# Antibody Fv variants against an IraD/Gp25-like domain-containing protein

The target was an IraD/Gp25-like domain-containing protein from Lachnospiraceae.

Target sequence: MAVVFVGFDYMNEEIVAEIKRNVTALLETPEGSCPGDRAYGISFDFVDMPINVAKNLAALSVIDKLEVYEPRVELKEITTETDLESGHLKNIYLIGPNKDYEETEADEE

Starting Fv, numbered sequentially along each chain: VH: EVQLVESGGGVVQPGRSLRLSCAASGFTIGLDKMHWVRQAPGKGPEWVAVIHRLLGGTHSADSVKGRFTISRDNSFNTLYLQMNSLGPEDTAVYYCAREQPSIEGNKVTPSEIFWGQGTLVTVSS VL: QSVLTQPPSVSGAPGQRVTISCTGSSSNIRGGKSVHWYQQLPGRAPKLLIFDNNKRASGVPDRFSGSKSGTSASLAITGLQTEDEAYYYCQSKSSRGRGMVFGGGTKVTVL

Predicted complex (target, then binder):
Amino acid sequence: MAVVFVGFDYMNEEIVAEIKRNVTALLETPEGSCPGDRAYGISFDFVDMPINVAKNLAALSVIDKLEVYEPRVELKEITTETDLESGHLKNIYLIGPNKDYEETEADEE
Amino acid sequence: EVQLVESGGGVVQPGRSLRLSCAASGFTIGLDKMHWVRQAPGKGPEWVAVIHRLLGGTHSADSVKGRFTISRDNSFNTLYLQMNSLGPEDTAVYYCAREQPSIEGNKVTPSEIFWGQGTLVTVSS
Amino acid sequence: QSVLTQPPSVSGAPGQRVTISCTGSSSNIRGGKSVHWYQQLPGRAPKLLIFDNNKRASGVPDRFSGSKSGTSASLAITGLQTEDEAYYYCQSKSSRGRGMVFGGGTKVTVL
Repeated sequence: MAVVFVGFDYMNEEIVAEIKRNVTALLETPEGSCPGDRAYGISFDFVDMPINVAKNLAALSVIDKLEVYEPRVELKEITTETDLESGHLKNIYLIGPNKDYEETEADEE
Repeated sequence: EVQLVESGGGVVQPGRSLRLSCAASGFTIGLDKMHWVRQAPGKGPEWVAVIHRLLGGTHSADSVKGRFTISRDNSFNTLYLQMNSLGPEDTAVYYCAREQPSIEGNKVTPSEIFWGQGTLVTVSS
Repeated sequence: QSVLTQPPSVSGAPGQRVTISCTGSSSNIRGGKSVHWYQQLPGRAPKLLIFDNNKRASGVPDRFSGSKSGTSASLAITGLQTEDEAYYYCQSKSSRGRGMVFGGGTKVTVL
């Protein structure tokens, strides 16, 4: 898979790097493989399904996990392309800032 | 036609356990994000728990954490809520709910939520 | 803490316009959190009316509309009808998107 980060130019460079690390770790970890949190990571059970079904399930899985594990971002778009070198399909995830997130979310004032 | 039918509610004594079921039809339950939401008499709804699609990571509200467990059985297209150590504060109508975001072409659109009709749980001595 | 505050009741005569406010803390609705609205008739499950601030759910009449500004969201009912007498709830995502937060509800009374 591939991830594209867009629209973070306004944010602190170190925070953006943290976000990118957190998103990459989440999306590369198989769900159920983290001993301290079995919900962490992404399910890969849909890889044998028809192409358009697998694309939509992949997108929905990413949406769900970002809401929980890195709420500062959201999935904006998903594109499925053929990797010309391997001949396999790959998903390209366009990830941007979450419109529903505020930096002081824990601050009630 | 999408339908969610909750069952397993009833009157129970404090400290007892109860298991709620939500039978789904018209869609595949393991492919959607599913919730339990409860509503005490005369109050607004309160979110209880969620199970994510596919492998089914779960989260629950602090008010029920450790006592309630959400699960599903994809073979029977059924969502469950196991409720242990029930107290009077758990008296409510319990709804299952389906959260279904849309993907149109390549764009992701906001989720819609579909509710079942609910099952009443009363905890009284 | 995420709290959505609604007035406990509003009323109007048939044909009038009523509005229901949903006010979050400065960290709830401000900055773009989506707000959803539900109608609940007595003895029935909540029914989605408005999602993502201003989008009507399928089958919902256009006399129902939603809006959002600052830390507040609003549901408007124009051309009020007797069948609109119900409880109305706003809802947003909890902090960090782990759950849902609902308002306490507003009873709409048709005079």

Every structure and effect described here was predicted by computation rather than measured.

## 1. Heavy Lys33Ala, heavy His52Gln and light Arg96Gly

The binder was changed by three substitutions: heavy lysine 33 to alanine, heavy histidine 52 to glutamine and light arginine 96 to glycine. The predicted result was weaker binding than the starting design, which served as the first reference. The substitutions removed positive charge from CDR-H1 and CDR-L3 and an aromatic ring from CDR-H2. Neither design could be placed reliably on the target, so no contact explained the loss.

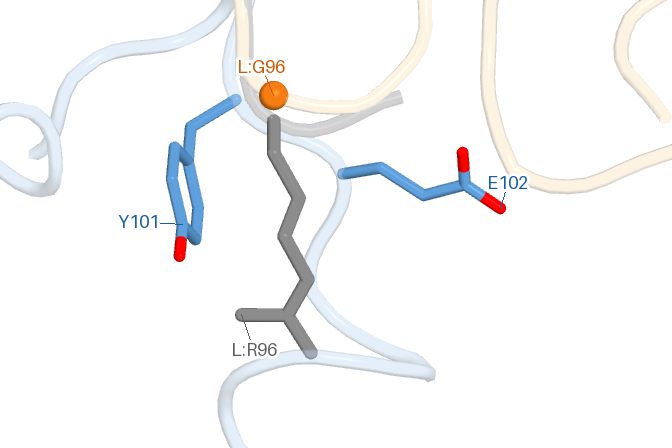
Light Arg96Gly near target Tyr101 and Glu102, with the old binder laid onto the new pose, the old side chain gray, the new one orange and target residues blue. These views use one predicted model apiece and draw its polar contacts as dashes; the text counts only contacts that most of the models share.

## 2. Heavy Lys33Ala, heavy His52Ser and light Arg96Gly

Given heavy lysine 33 to alanine, heavy histidine 52 to serine and light arginine 96 to glycine, predicted binding dropped. The pose remained uncertain. Both triple variants removed the same basic residues, which may have mattered against an acidic target, but neither isolated a cause.

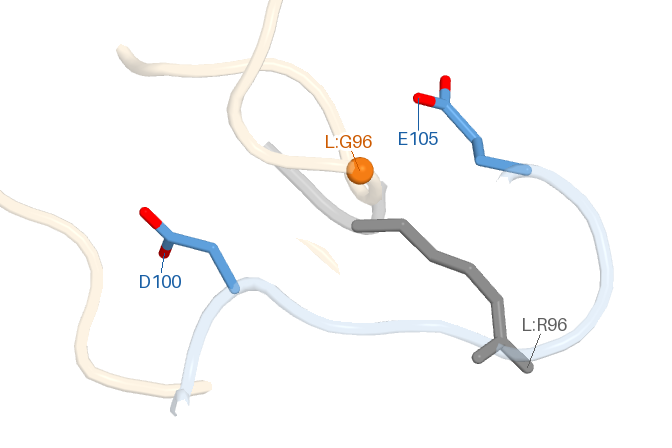
Light Arg96Gly near target Asp100 and Glu105, with the old binder laid onto the new pose.

## 3. Heavy Val108Glu

The heavy valine 108 to glutamate variant was expected to bind less avidly than the reference. It put a charge in place of a branched hydrophobic side chain in CDR-H3, and gave no dependable pose to interpret.

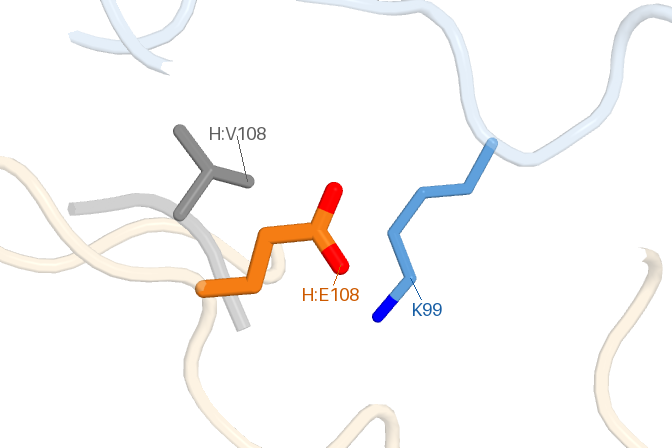
Heavy Val108Glu near target Lys99, with the old binder laid onto the new pose.

## 4. Light Ser95Gly

According to the prediction, the light serine 95 to glycine variant bound much like the reference. Removing this small polar side chain from CDR-L3 left the binding mode unresolved.

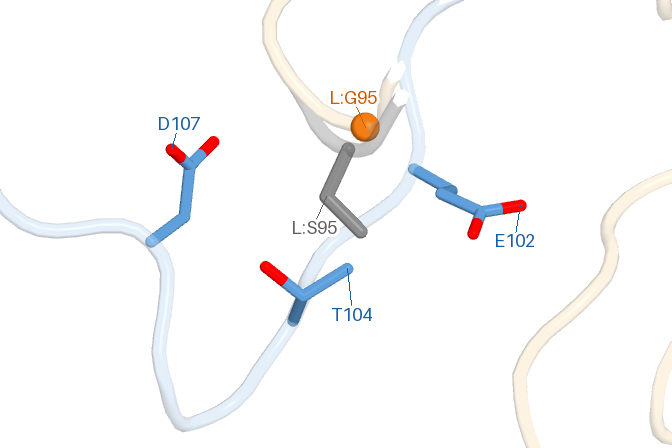
Light Ser95Gly near target Glu102, Thr104 and Asp107, with the old binder laid onto the new pose.

## 5. Heavy Asn106Ser

Changing heavy asparagine 106 to serine had no net effect on predicted binding. The CDR-H3 side chain became shorter but stayed polar, and its partners could not be assigned with confidence.

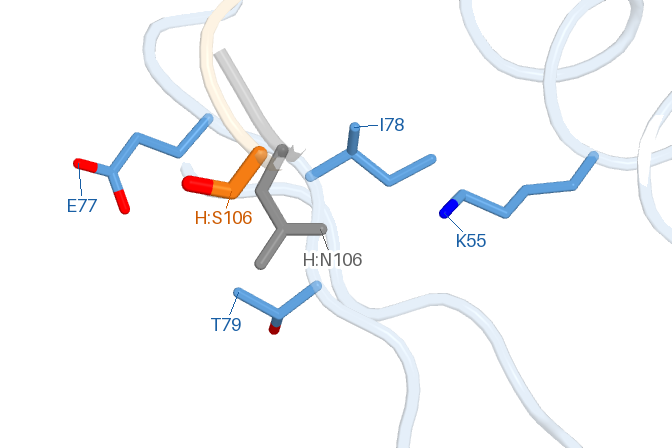
Heavy Asn106Ser near target Lys55, Glu77, Ile78 and Thr79.

## 6. Heavy Lys33Arg

With heavy lysine 33 changed to arginine, computed binding stayed level. The substitution preserved the positive charge in CDR-H1 without settling the pose.

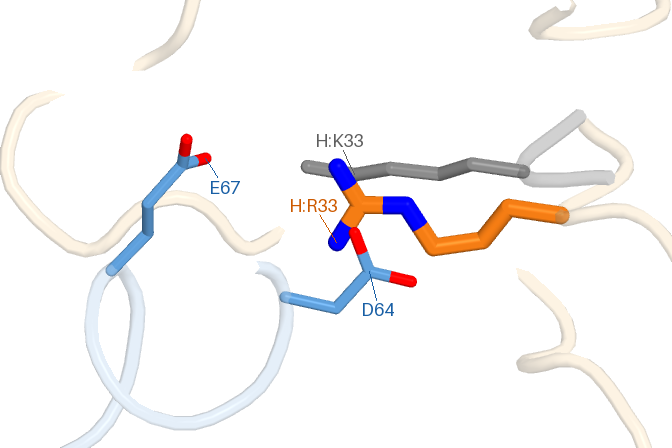
Heavy Lys33Arg near target Asp64 and Glu67.

## 7. Heavy Pro101Leu

The heavy proline 101 to leucine variant was predicted to bind about as well as the reference. Leucine offered CDR-H3 more hydrophobic bulk and a freer backbone, but no reliable complex emerged. The starting design remained the reference.

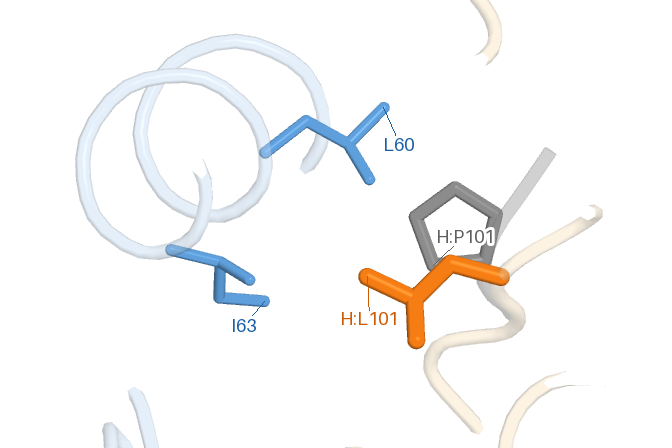
Heavy Pro101Leu near target Leu60 and Ile63.

## 8. Heavy Gly57Glu

In the prediction, the heavy glycine 57 to glutamate variant bound better than the reference, and it became the new reference. A credible pose appeared for the first time, with this CDR-H2 glutamate resting against target Ala39 and Val68. These nonpolar partners offered nothing to its charge, so the side chain may have supplied packing or steadied the loop.

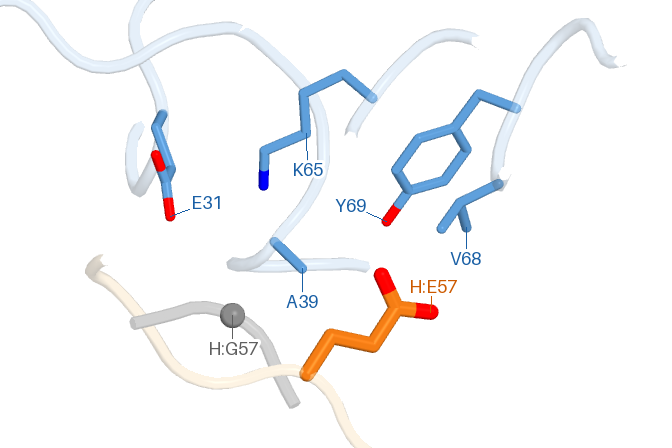
Heavy Gly57Glu near target Glu31, Ala39, Lys65, Val68 and Tyr69.

## 9. Light Ser95Arg

The substitution of light serine 95 to arginine brought no net change in modelled binding and was not kept. Serine had only grazed the target's acidic tail, between Glu102 and Glu108. Arginine lay against Glu102, Glu103 and Thr104 and hydrogen-bonded to Thr104, but formed no salt bridge. Light Lys33 meanwhile lost its packing on target Glu102, which may have offset the gain.

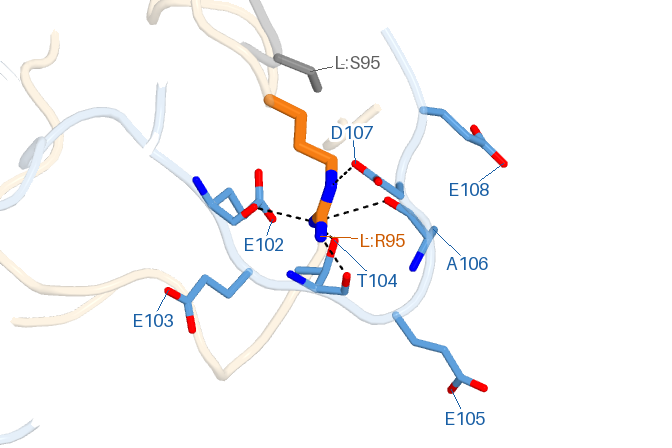
Light Ser95Arg beside the target stretch from Glu102 to Glu108.

## 10. Heavy Pro101Val

Given heavy proline 101 to valine, predicted binding rose, and the substitution was carried forward. Proline had packed against Leu60 and Ile63 on the target helix, whereas valine only brushed Ile63, so local contact did not explain the gain.

Elsewhere, heavy Arg53 moved its salt bridge from target Asp64 to Glu67, light Arg96 came to rest on target Tyr101, and light Arg98 lost a hydrogen bond to the target Val68 backbone. Valine may have let the binder seat differently. Simply removing proline had not been enough with leucine, although that was tried in the starting design.

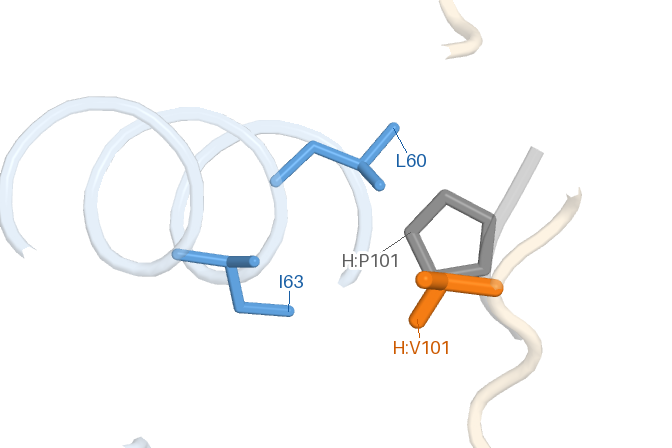
Heavy Pro101Val near target Leu60 and Ile63.

## 11. Light Arg96Asn

The light arginine 96 to asparagine variant was expected to bind less avidly than the reference. Arginine had packed on target Tyr101, while the shorter asparagine made no lasting contact, and the pose shifted. Light Lys33 lost its backbone hydrogen bond with target Lys99, and light Lys93 left target Asp100.

Heavy Val101 gained packing on target Leu60, but heavy Arg53 switched back to target Asp64, and heavy Glu99 came close to the like-charged target Glu67. The long arginine probably helped anchor the light chain, consistent with variants 1 and 2, which also lacked it.

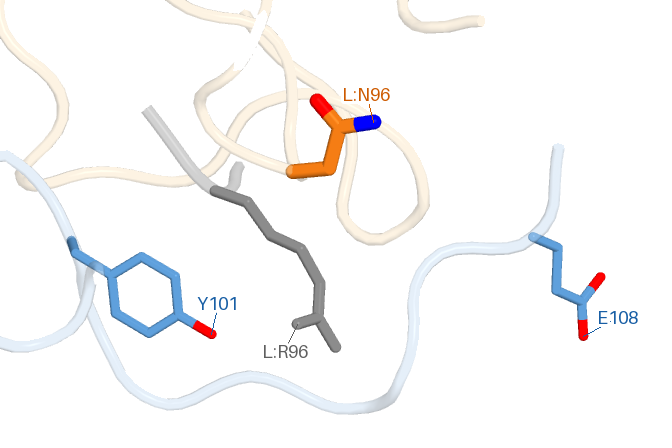
Light Arg96Asn near target Tyr101 and Glu108.

## 12. Heavy Val108Ala

According to the prediction, the heavy valine 108 to alanine variant bound far worse than the reference. Valine had packed against target Ile63, Leu75 and Lys76, where the helix meets a strand, and shared a backbone hydrogen bond with Lys76. With alanine, the complex could no longer be modelled confidently. Together with the loss for glutamate, this suggested that the site needed hydrophobic bulk to hold CDR-H3 against the strand.

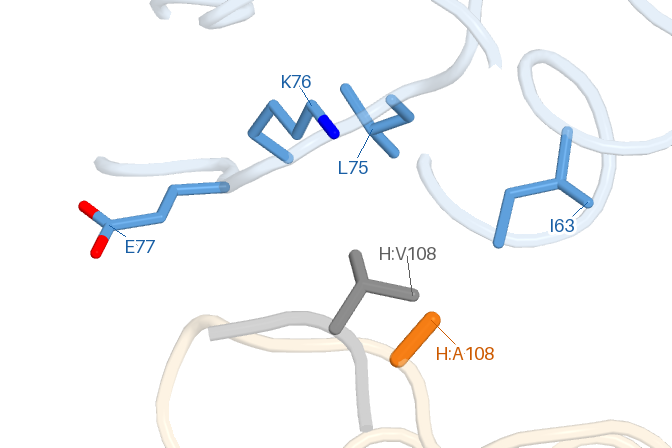
Heavy Val108Ala near target Ile63, Leu75, Lys76 and Glu77.

## 13. Light Ser34Gly

Changing light serine 34 to glycine impaired predicted binding. This CDR-L1 serine had hydrogen-bonded to target Lys99 and, through its backbone, to Asp100. Glycine kept only the backbone bond. Light Lys93 gained a salt bridge with target Asp100, while heavy Ile103 lost contact with target Ala59. The missing hydroxyl was a plausible cause, perhaps along with a looser loop.

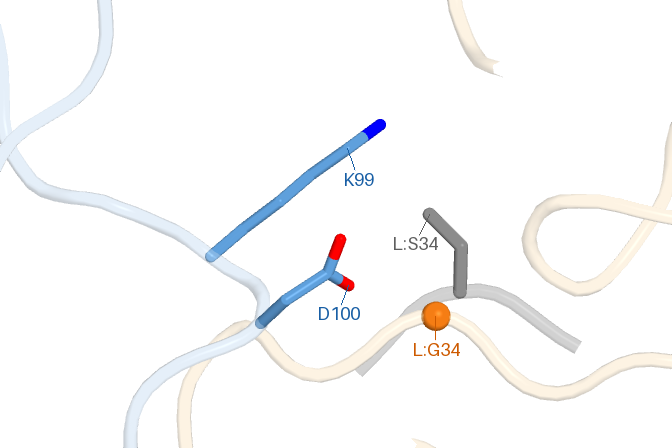
Light Ser34Gly near target Lys99 and Asp100.

## 14. Heavy His52Ser, heavy Pro110Tyr and light Ser95Arg

With heavy histidine 52 to serine, heavy proline 110 to tyrosine and light serine 95 to arginine, computed binding rose, and all three were carried forward. Ser52 gave up the histidine's packing on target Glu67 and Val68. In CDR-H3, where Pro110 had made no steady contact, tyrosine packed against target Ile63, Glu74 and Leu75 and hydrogen-bonded to the Leu75 backbone.

Arg95, replacing a serine that was by now disengaged, lay along target Glu102, Ala106 and Asp107 and hydrogen-bonded to the Glu105 backbone. Heavy Asn106 gained a hydrogen bond to target Thr79, and heavy Lys107 left target Glu77. The tyrosine's ring and hydroxyl suited the strand, and arginine suited the acidic tail, but the credit could not be divided. Arg95 alone had been neutral in an earlier reference.

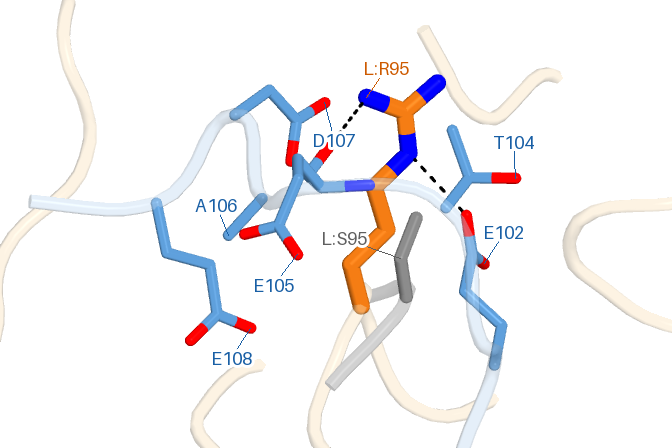
Light Ser95Arg near target Glu102 and the stretch from Thr104 to Glu108.

## 15. Heavy Ser111Gly

The heavy serine 111 to glycine variant was predicted to bind more avidly than the reference and replaced it. Neither residue made steady contact with the target, and heavy Lys65 lost a hydrogen bond to the target Glu109 backbone, so contacts did not account for the gain. Glycine may have helped CDR-H3 accommodate the neighboring Tyr110.

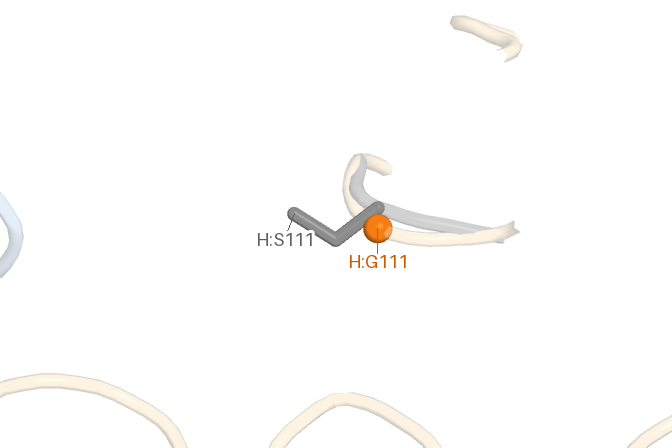
Heavy Ser111Gly, with no target residue close enough to be drawn.

## 16. Heavy Glu57Gly

In the prediction, reverting heavy glutamate 57 to glycine made no appreciable difference to binding, and the reference kept its glutamate. Glu57 had packed on target Val68, whereas glycine made no lasting contact. The benefit in variant 8 therefore seemed to depend on the background, with later substitutions perhaps making this contact dispensable.

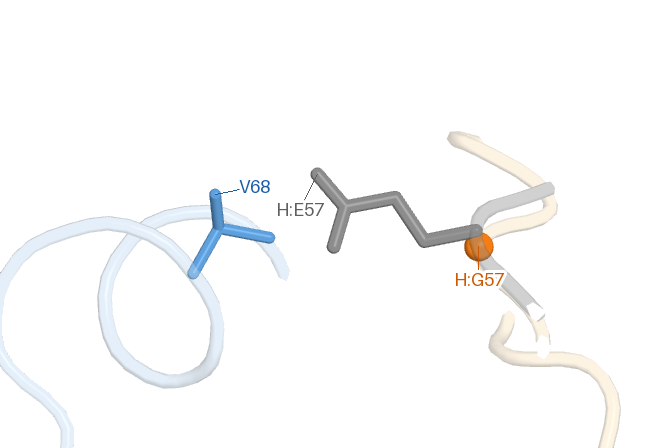
Heavy Glu57Gly near target Val68.

## The best design

Variant 15 was the best overall, with a confidently modelled interface and far better predicted binding than the start. It carried heavy Ser52, Glu57, Val101, Tyr110 and Gly111, and light Arg95.

Final sequence: VH: EVQLVESGGGVVQPGRSLRLSCAASGFTIGLDKMHWVRQAPGKGPEWVAVISRLLGETHSADSVKGRFTISRDNSFNTLYLQMNSLGPEDTAVYYCAREQVSIEGNKVTYGEIFWGQGTLVTVSS VL: QSVLTQPPSVSGAPGQRVTISCTGSSSNIRGGKSVHWYQQLPGRAPKLLIFDNNKRASGVPDRFSGSKSGTSASLAITGLQTEDEAYYYCQSKSRRGRGMVFGGGTKVTVL

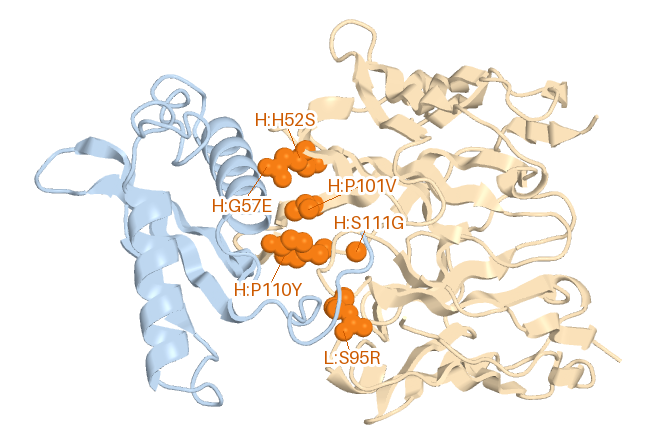
The whole final complex, with the target pale blue, the binder pale orange and side chains that differ from the start as orange spheres.

## What the predictions favored

At the target's helix and strand junction, the predictions favored a branched hydrophobic residue at heavy 108, whose backbone paired with target Lys76. Heavy Tyr110 added aromatic packing on target Ile63 and Glu74, and glycine was preferred to serine beside it. Heavy Asn106 hydrogen-bonded to target Lys55, Ile78 and Thr79.

Along the helix, heavy Leu31, Leu54 and Val101 covered target Leu60, and heavy Lys33 and Arg53 formed salt bridges with target Glu67. This pointed to nonpolar side chains at one site and positive charges at the other, though most of these positions were not tested individually.

The target's tail suited polar and basic light-chain residues. Light Ser34 and Asp52 engaged target Lys99, light Arg96 packed on target Tyr101, and light Arg95 ended in salt bridges with target Glu105 and Glu108.

The predictions argued against alanine or glutamate at heavy 108, against replacing light Arg96 with a short neutral residue, and against removing the hydroxyl of light Ser34.